The starting design is a 72-residue minibinder that lays two helices and their connecting loop against a bacterial target, a pathogenicity locus protein or possibly one domain of it. None of these binders has been made or tested, so all structures and binding effects are predictions.

Target sequence: MSEADREKAAKRRLEAVTSSFMRVPRLPVDVARDLLDAGYGHLDQLSGRSAESLLAEIKKRNPEANTTHLAALRLAIYVAETPSPDPKLLFLDCWQQAK

Starting design: SSSSELDKVAEKGIKILKKILERMKINPGADEAIEDFLFVIKMYLKRKKYNLSEEEFKDFVEYIIRKAREAQ

Backbone model:
Amino acid sequence: MSEADREKAAKRRLEAVTSSFMRVPRLPVDVARDLLDAGYGHLDQLSGRSAESLLAEIKKRNPEANTTHLAALRLAIYVAETPSPDPKLLFLDCWQQAK
Amino acid sequence: SSSSELDKVAEKGIKILKKILERMKINPGADEAIEDFLFVIKMYLKRKKYNLSEEEFKDFVEYIIRKAREAQ
């Protein structure tokens, strides 16, 4: 990998880490990256969306994305929609099924 | 590149590092971005022909880290 390619990858990961999506505890960095690539710039923009709709949008640019992302997307939507989220629900295991 | 330009790089780096540190408090996986951060700064300085010695780069990074960790 060239230094230019490595720098590009590092910048993309930095953007994901510093995004508001990473304010969601335990959200994977690659899910935050996928949301940014799909055109979502802030956590608040997820309010009112379905996880399945977000996954479909993500897959347009990342065909590797699949149903294993759904728990992370559901958690992010819950946090976006909930001013004071329940700390007991801030784990991916809680979101393996639609709520 | 002038020292004023280097000061601007440091200011930008401090802002980015502060945000990484903030994310680490709620998402420990964010710590992996520290290496990415250091690499991006190094490549930017190299691209701008700001050829810092290894010691000068170490001092520059230590300054950024110190400023980013100062109490709000």
């Amino acid at each position: 990998m060239s230094e230019a390619d490595r720098e590009k990858a590092a910048k993309r990961r930095l953007e994901a880490v510093t995004s508001s999506f990473m304010r969601v505890p335990r959200l994977p960095v690659d899910v935050a990256r996928d949301l940014l690539d799909a055109g979502y710039g802030h956590l608040d923009q997820l309010s009112g969306r379905s996880a399945e709709s977000l996954l479909a949008e993500i897959k347009k640019r990342n065909p590797e994305a699949n149903t294993t992302h759904l728990a992370a997307l559901r958690l992010a939507i819950y946090v976006a929609e909930t001013p004071s989220p329940d700390p007991k629900l801030l784990f991916l295991d809680c979101w393996q099924q639609a709520k | 590149s002038s020292s004023s330009e280097l000061d601007k790089v440091a200011e930008k780096g401090i802002k980015i590092l502060k945000k990484i540190l903030e994310r680490m408090k709620i998402n420990p996986g964010a710590d992996e971005a520290i290496e990415d951060f250091l690499f991006v700064i190094k490549m930017y300085l190299k691209r701008k022909k700001y050829n810092l010695s290894e010691e000068e780069f170490k001092d520059f990074v230590e300054y950024i880290i110190r400023k980013a960790r100062e109490a709000q």

The binder's second helix follows a target helix, pairing charges with the target's Glu3, Arg6, Glu7 and Arg13 and covering its nonpolar Ala10, Leu14 and Val17. The binder's first helix and loop meet the target between Val17 and Leu27, where binder Arg23 and Asn27 hydrogen-bond to backbone.

## Round 1

What happens if the binder takes two mutations, Asn27 to Leu and Ala33 to Gln? It scores far below the starting design. Asn27 rests on target Met22 and hydrogen-bonds to the backbone of target Leu27, whereas leucine finds no lasting partner. Gln33 still meets target Val17, but brings a longer, polar side chain to a nonpolar spot. Either change could be responsible.

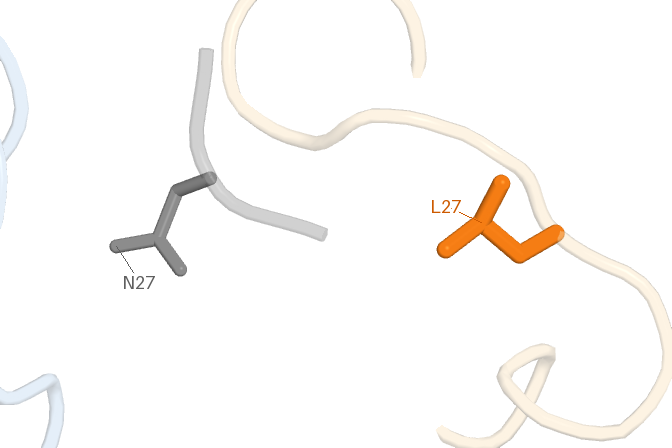
Asn27 to Leu, with the old binder overlaid on the new pose: old side chain gray, new orange, and no target residue (blue in other close-ups) near enough to draw. Dashes in these pictures mark polar contacts in a single prediction; the text goes by what most predictions agree on, which may be fewer bonds.

## Round 2

How does Phe39 to Gln fare? It is predicted to impair binding. The ring lies against target Arg6 and Glu7, while glutamine leaves both for target Ala10. The carbon stems of those charged residues probably suit a broad, flat partner.

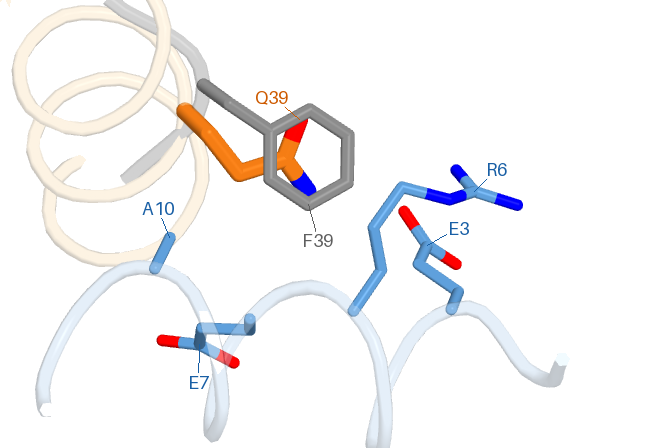
Phe39 to Gln, with target Glu3, Arg6, Glu7 and Ala10.

## Round 3

What about Phe37 to Met together with Val40 to Glu? The pair scores level with the starting design. Position 37 only grazes target Leu14 either way. Val40 covers target Ala10, Lys11 and Leu14; glutamate keeps Lys11 and meets the like-charged target Glu7. A new backbone hydrogen bond between binder Ile26 and target Arg26 may offset some of the cost.

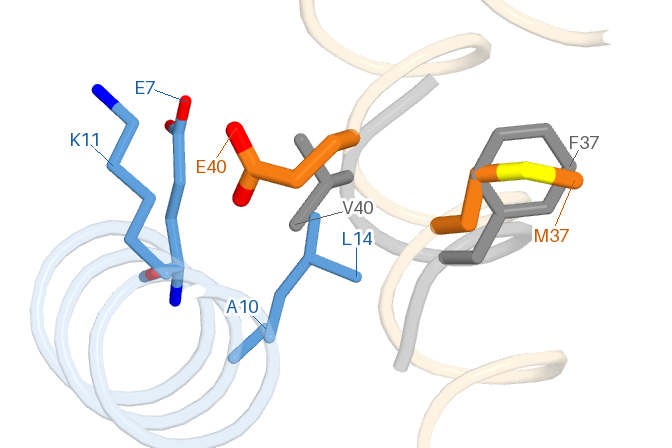
Val40 to Glu and Phe37 to Met, with target Glu7, Ala10, Lys11 and Leu14.

## Round 4

Does Met43 to Tyr make a difference? Predicted binding stays about the same. Tyrosine keeps methionine's contacts with target Glu3 and Glu7 and adds target Ala4, so extra coverage at this end seems to count for little.

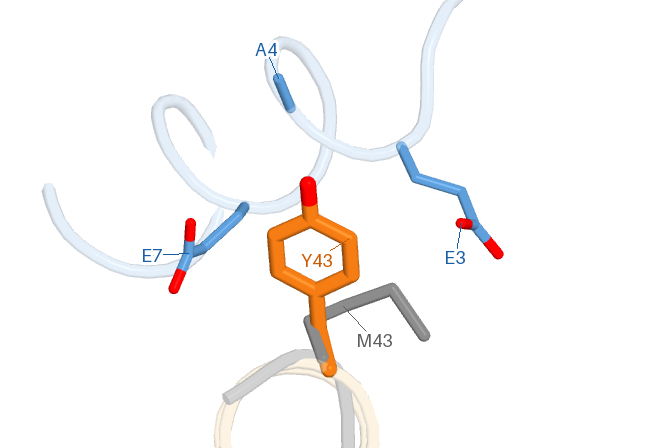
Met43 to Tyr, beside target Glu3, Ala4 and Glu7.

## Round 5

Where do Ile26 to Val and Gly29 to Glu take the design? It scores above the start and becomes the best design so far, carrying both mutations forward. Valine rests on target Arg23 just as isoleucine does. Gly29 only brushes target Arg13, while glutamate lightly reaches target Met22 and the stretch from Arg26 to Val29. Attraction to target Arg26 is plausible, but this round cannot separate the two mutations.

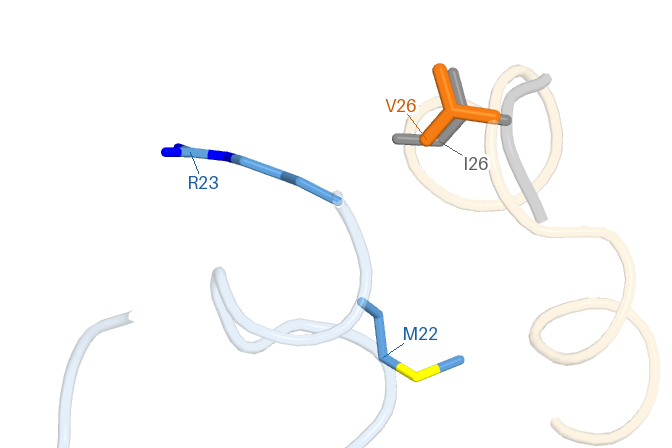
Ile26 to Val, with target Met22 and Arg23.

## Round 6

What does Asp36 to Leu do? The variant roughly ties with the best design so far. Leucine gives up aspartate's salt bridge to target Arg13 but still lies against target Ala10, Arg13 and Leu14. Nonpolar contact may make up for the lost charge pair.

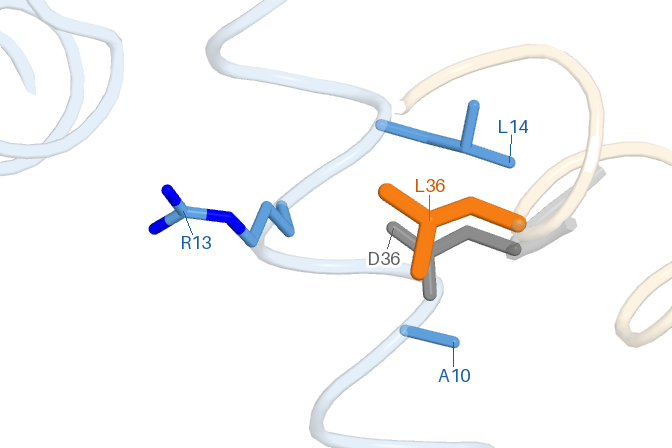
Asp36 to Leu, among target Ala10, Arg13 and Leu14.

## Round 7

With Val26 and Glu29 now in the binder, what comes of Phe39 to Gln? It scores below the best design so far. Glutamine keeps the ring's contact with target Arg6 but loses target Glu7, and binder Met43 slips off target Glu3. The same mutation has now carried a predicted cost in two backgrounds.

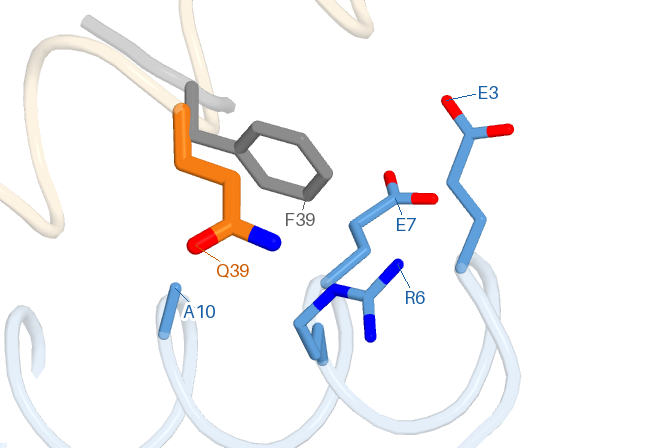
Phe39 to Gln, near target Glu3, Arg6, Glu7 and Ala10.

## Round 8

Does Lys46 to Arg shift the prediction? Not appreciably. Both side chains are long and positive, and both form a salt bridge with target Glu3, which appears to accept either.

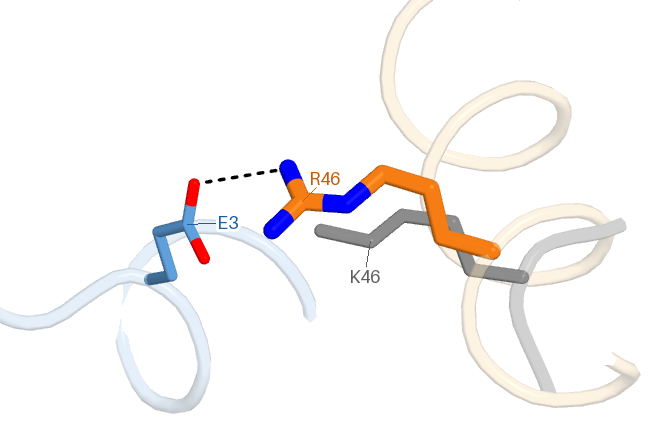
Lys46 to Arg, opposite target Glu3.

## Round 9

What follows when the binder combines Arg23 to Met with Phe39 to Glu? Together they are predicted to impair binding. Methionine stays against target Met22 and Arg23, but leaves target Val17 and cannot reproduce arginine's hydrogen bonds to the backbone of target Thr18 and Ser19. Glu39 trades the ring's packing for a salt bridge with target Arg6 and contact with target Ala10. Each mutation's share of the loss is unknown.

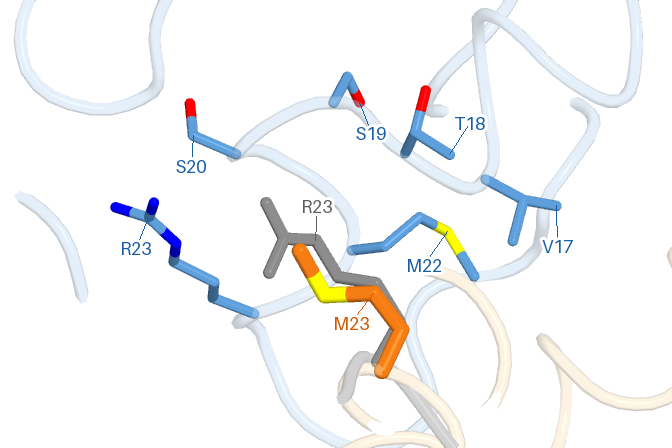
Binder Arg23 to Met, with target Val17, Thr18, Ser19, Ser20, Met22 and Arg23.

## Round 10

Suppose one earlier mutation is reversed, Val26 to Ile: what then? The result scores on a par with the best design so far, and Val26 stays. Isoleucine keeps target Arg23, adding contact with target Pro25 and a backbone hydrogen bond to target Arg26. Since the reversal matters so little, Glu29 probably accounts for the gain in round 5.

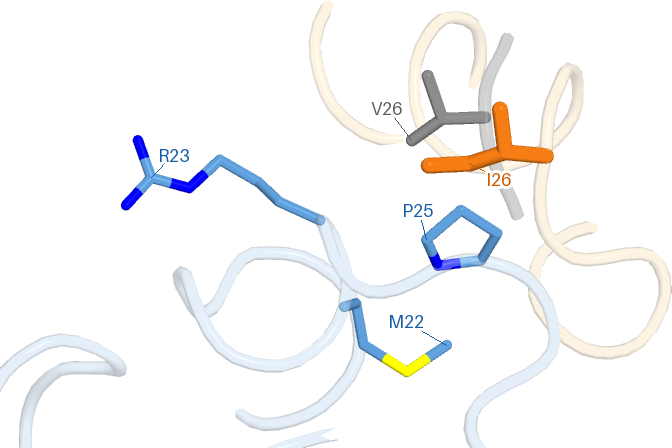
Val26 to Ile, with target Met22, Arg23 and Pro25.

## Round 11

How does Phe39 to Tyr compare? It leaves predicted binding essentially unchanged. Tyrosine lies on target Arg6 and Glu7 as phenylalanine does. Set beside the glutamine results, this suggests that the aromatic ring is the useful feature and the hydroxyl adds little.

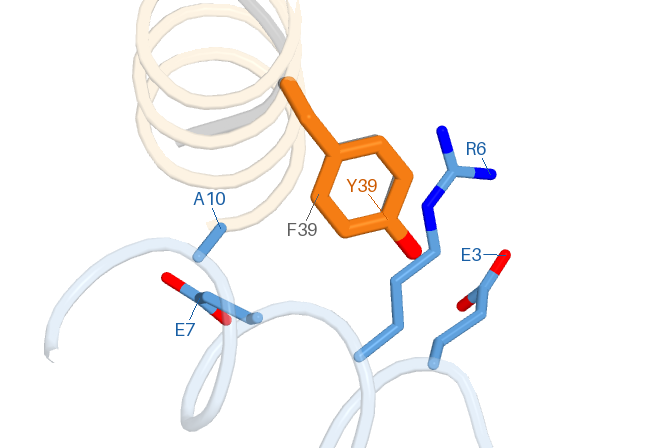
Phe39 to Tyr, with target Glu3, Arg6, Glu7 and Ala10.

## Round 12

What should we expect from Ile20 to Val with Ala33 to Glu? This pair is predicted to impair binding severely. Position 20 only skims the target before and after. Glu33, like alanine, sits on target Val17, but places bulk and charge against a nonpolar surface, and binder Asp36 loses its packing on target Arg13. The echo of round 1 points toward position 33, though neither round isolates it.

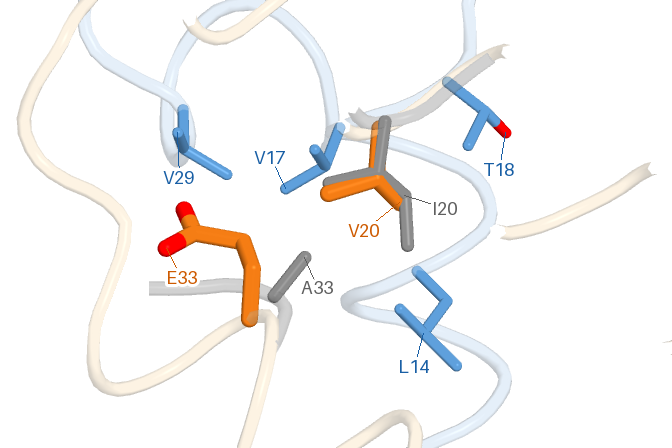
Ala33 to Glu and Ile20 to Val, with target Leu14, Val17, Thr18 and Val29.

## Round 13

And Phe39 to Asp alongside Lys46 to Arg? The combination scores below the best design so far. The short aspartate hardly reaches target Arg6 and Ala10, giving up the ring's hold on target Arg6 and Glu7. Arg46 keeps the salt bridge to target Glu3 and is neutral alone in round 8, so the missing ring is the likely cause.

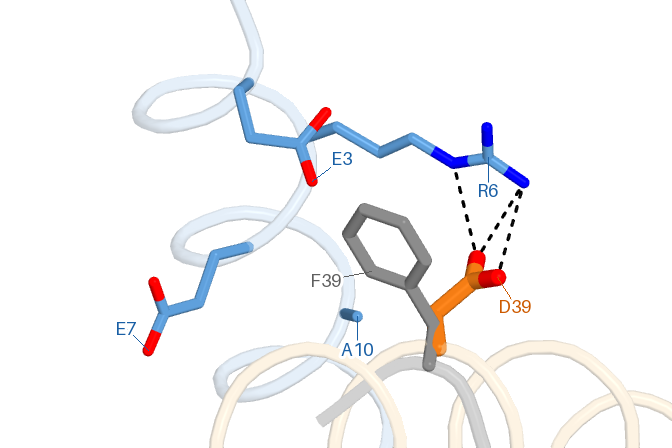
Phe39 to Asp, with target Glu3, Arg6, Glu7 and Ala10.

## Round 14

What is the effect of Ala30 to Asn? The prediction hardly moves. Both residues only brush target Val17 and Met22, with asparagine also nearing target Val29. Binder Asn27 exchanges a backbone hydrogen bond at target Leu27 for one at target Met22, perhaps an even trade.

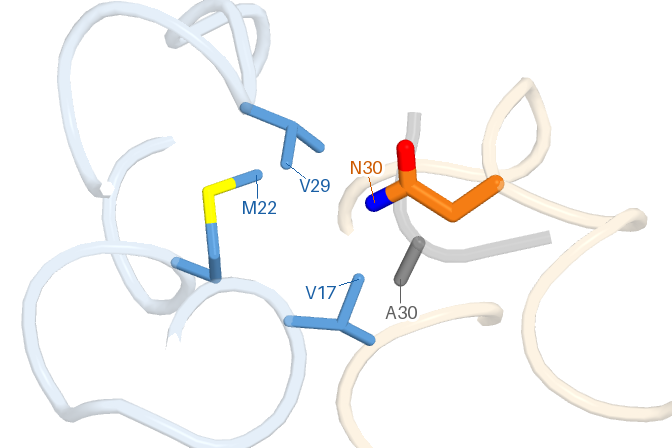
Ala30 to Asn, near target Val17, Met22 and Val29.

## Round 15

Which way does Ala33 to Gly go? It is predicted to improve binding, and Gly33 joins the best design so far. Alanine presses on target Val17, whereas glycine merely grazes target Leu14 and Val17. Elsewhere, binder Arg23 shifts its packing from target Val17 to Thr18, binder Val26 gains target Pro25, and binder Glu29 gains target Arg26. Glycine usually costs a helix some stability, but removing the methyl group here may let the neighbours settle closer. That reading also fits rounds 1 and 12, with their larger residues.

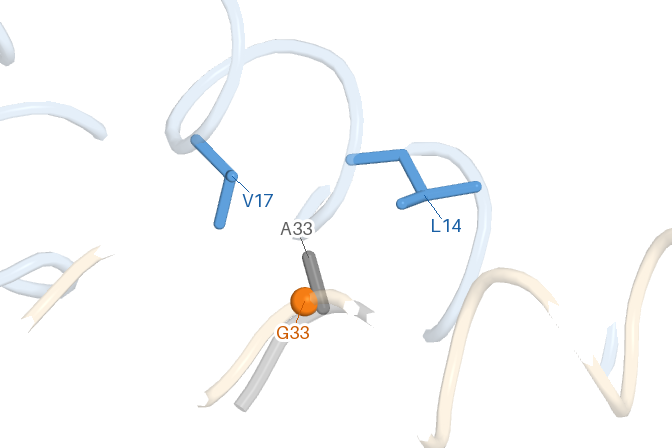
Ala33 to Gly, facing target Leu14 and Val17.

## Round 16

What happens with Ile20 to Val and Arg47 to Glu? The variant scores about even with the best design so far. Valine preserves isoleucine's contact with target Val17. Glu47 has no settled partner, losing arginine's salt bridge to target Glu7 but also its repulsion from target Lys11, effects that may cancel.

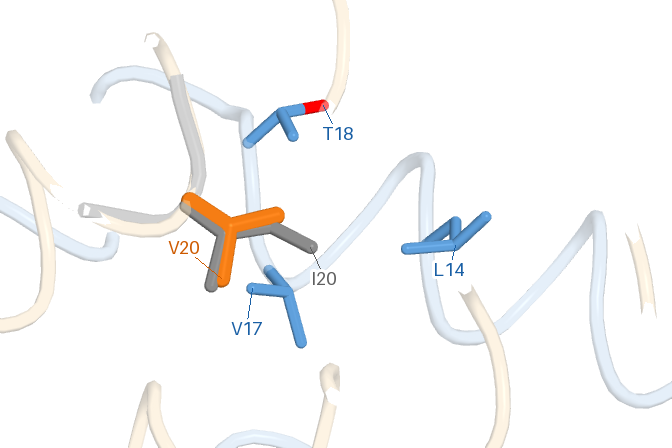
Ile20 to Val, with target Leu14, Val17 and Thr18.

## Round 17

How do Asn27 to Val and Phe39 to Gln fare together? They score far below the best design so far. No reliable pose emerges, so the new contacts cannot be read. Before mutation, Asn27 nestles against target Met22 and Val24 through Arg26, hydrogen-bonding to the backbone of target Val24, Arg26 and Leu27. Valine's side chain cannot form such bonds, which may compound the cost of taking the ring off target Arg6 and Glu7.

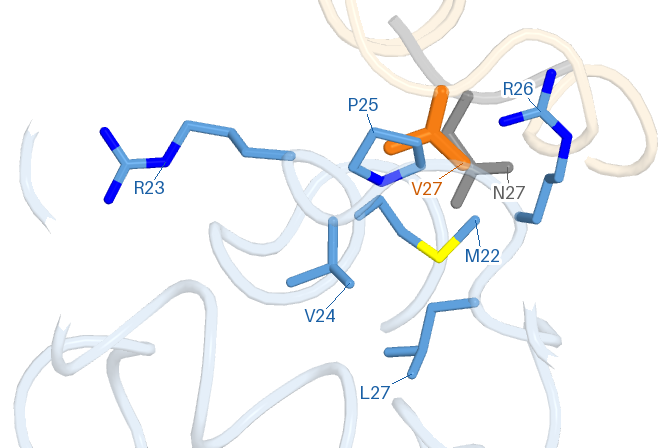
Asn27 to Val, with the variant overlaid on the earlier design's pose beside target Met22 through Leu27.

## The resulting design

The overall best comes from round 15. It carries Ile26 to Val, Gly29 to Glu and Ala33 to Gly, scores far above the start, and has a confidently predicted interface.

Final design: SSSSELDKVAEKGIKILKKILERMKVNPEADEGIEDFLFVIKMYLKRKKYNLSEEEFKDFVEYIIRKAREAQ

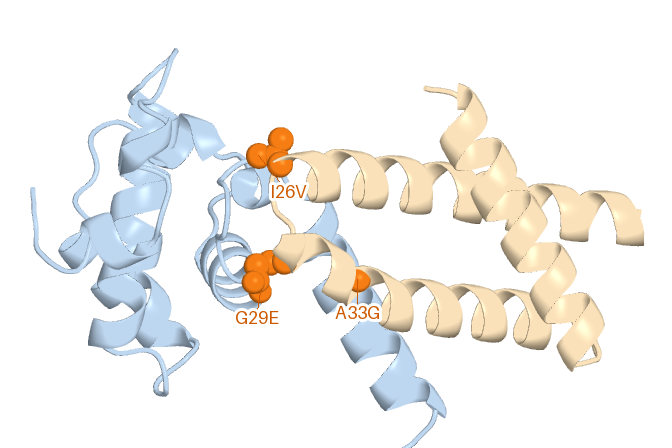
The whole final complex, with the target pale blue, the binder pale orange and side chains that differ from the start as orange spheres.

So what does this target want from a binder? Along its helix, the predictions favor an aromatic ring at binder position 39, lying over target Arg6 and Glu7, and minimal bulk at position 33, opposite target Val17. Near its loop, they favor designs with Glu29 beside target Arg26 and with binder Arg23 and Asn27 hydrogen-bonding to the target's backbone, although those two are only ever replaced alongside another mutation.

The salt bridges look more negotiable: binder position 36 accepts leucine, 46 takes lysine or arginine, and 47 tolerates a charge reversal in the pairing tried. What the predictions advise against is a nonaromatic polar residue at 39 and, on the less direct evidence of paired mutations, a long polar or charged side chain at 33 or a nonpolar one at 23 or 27.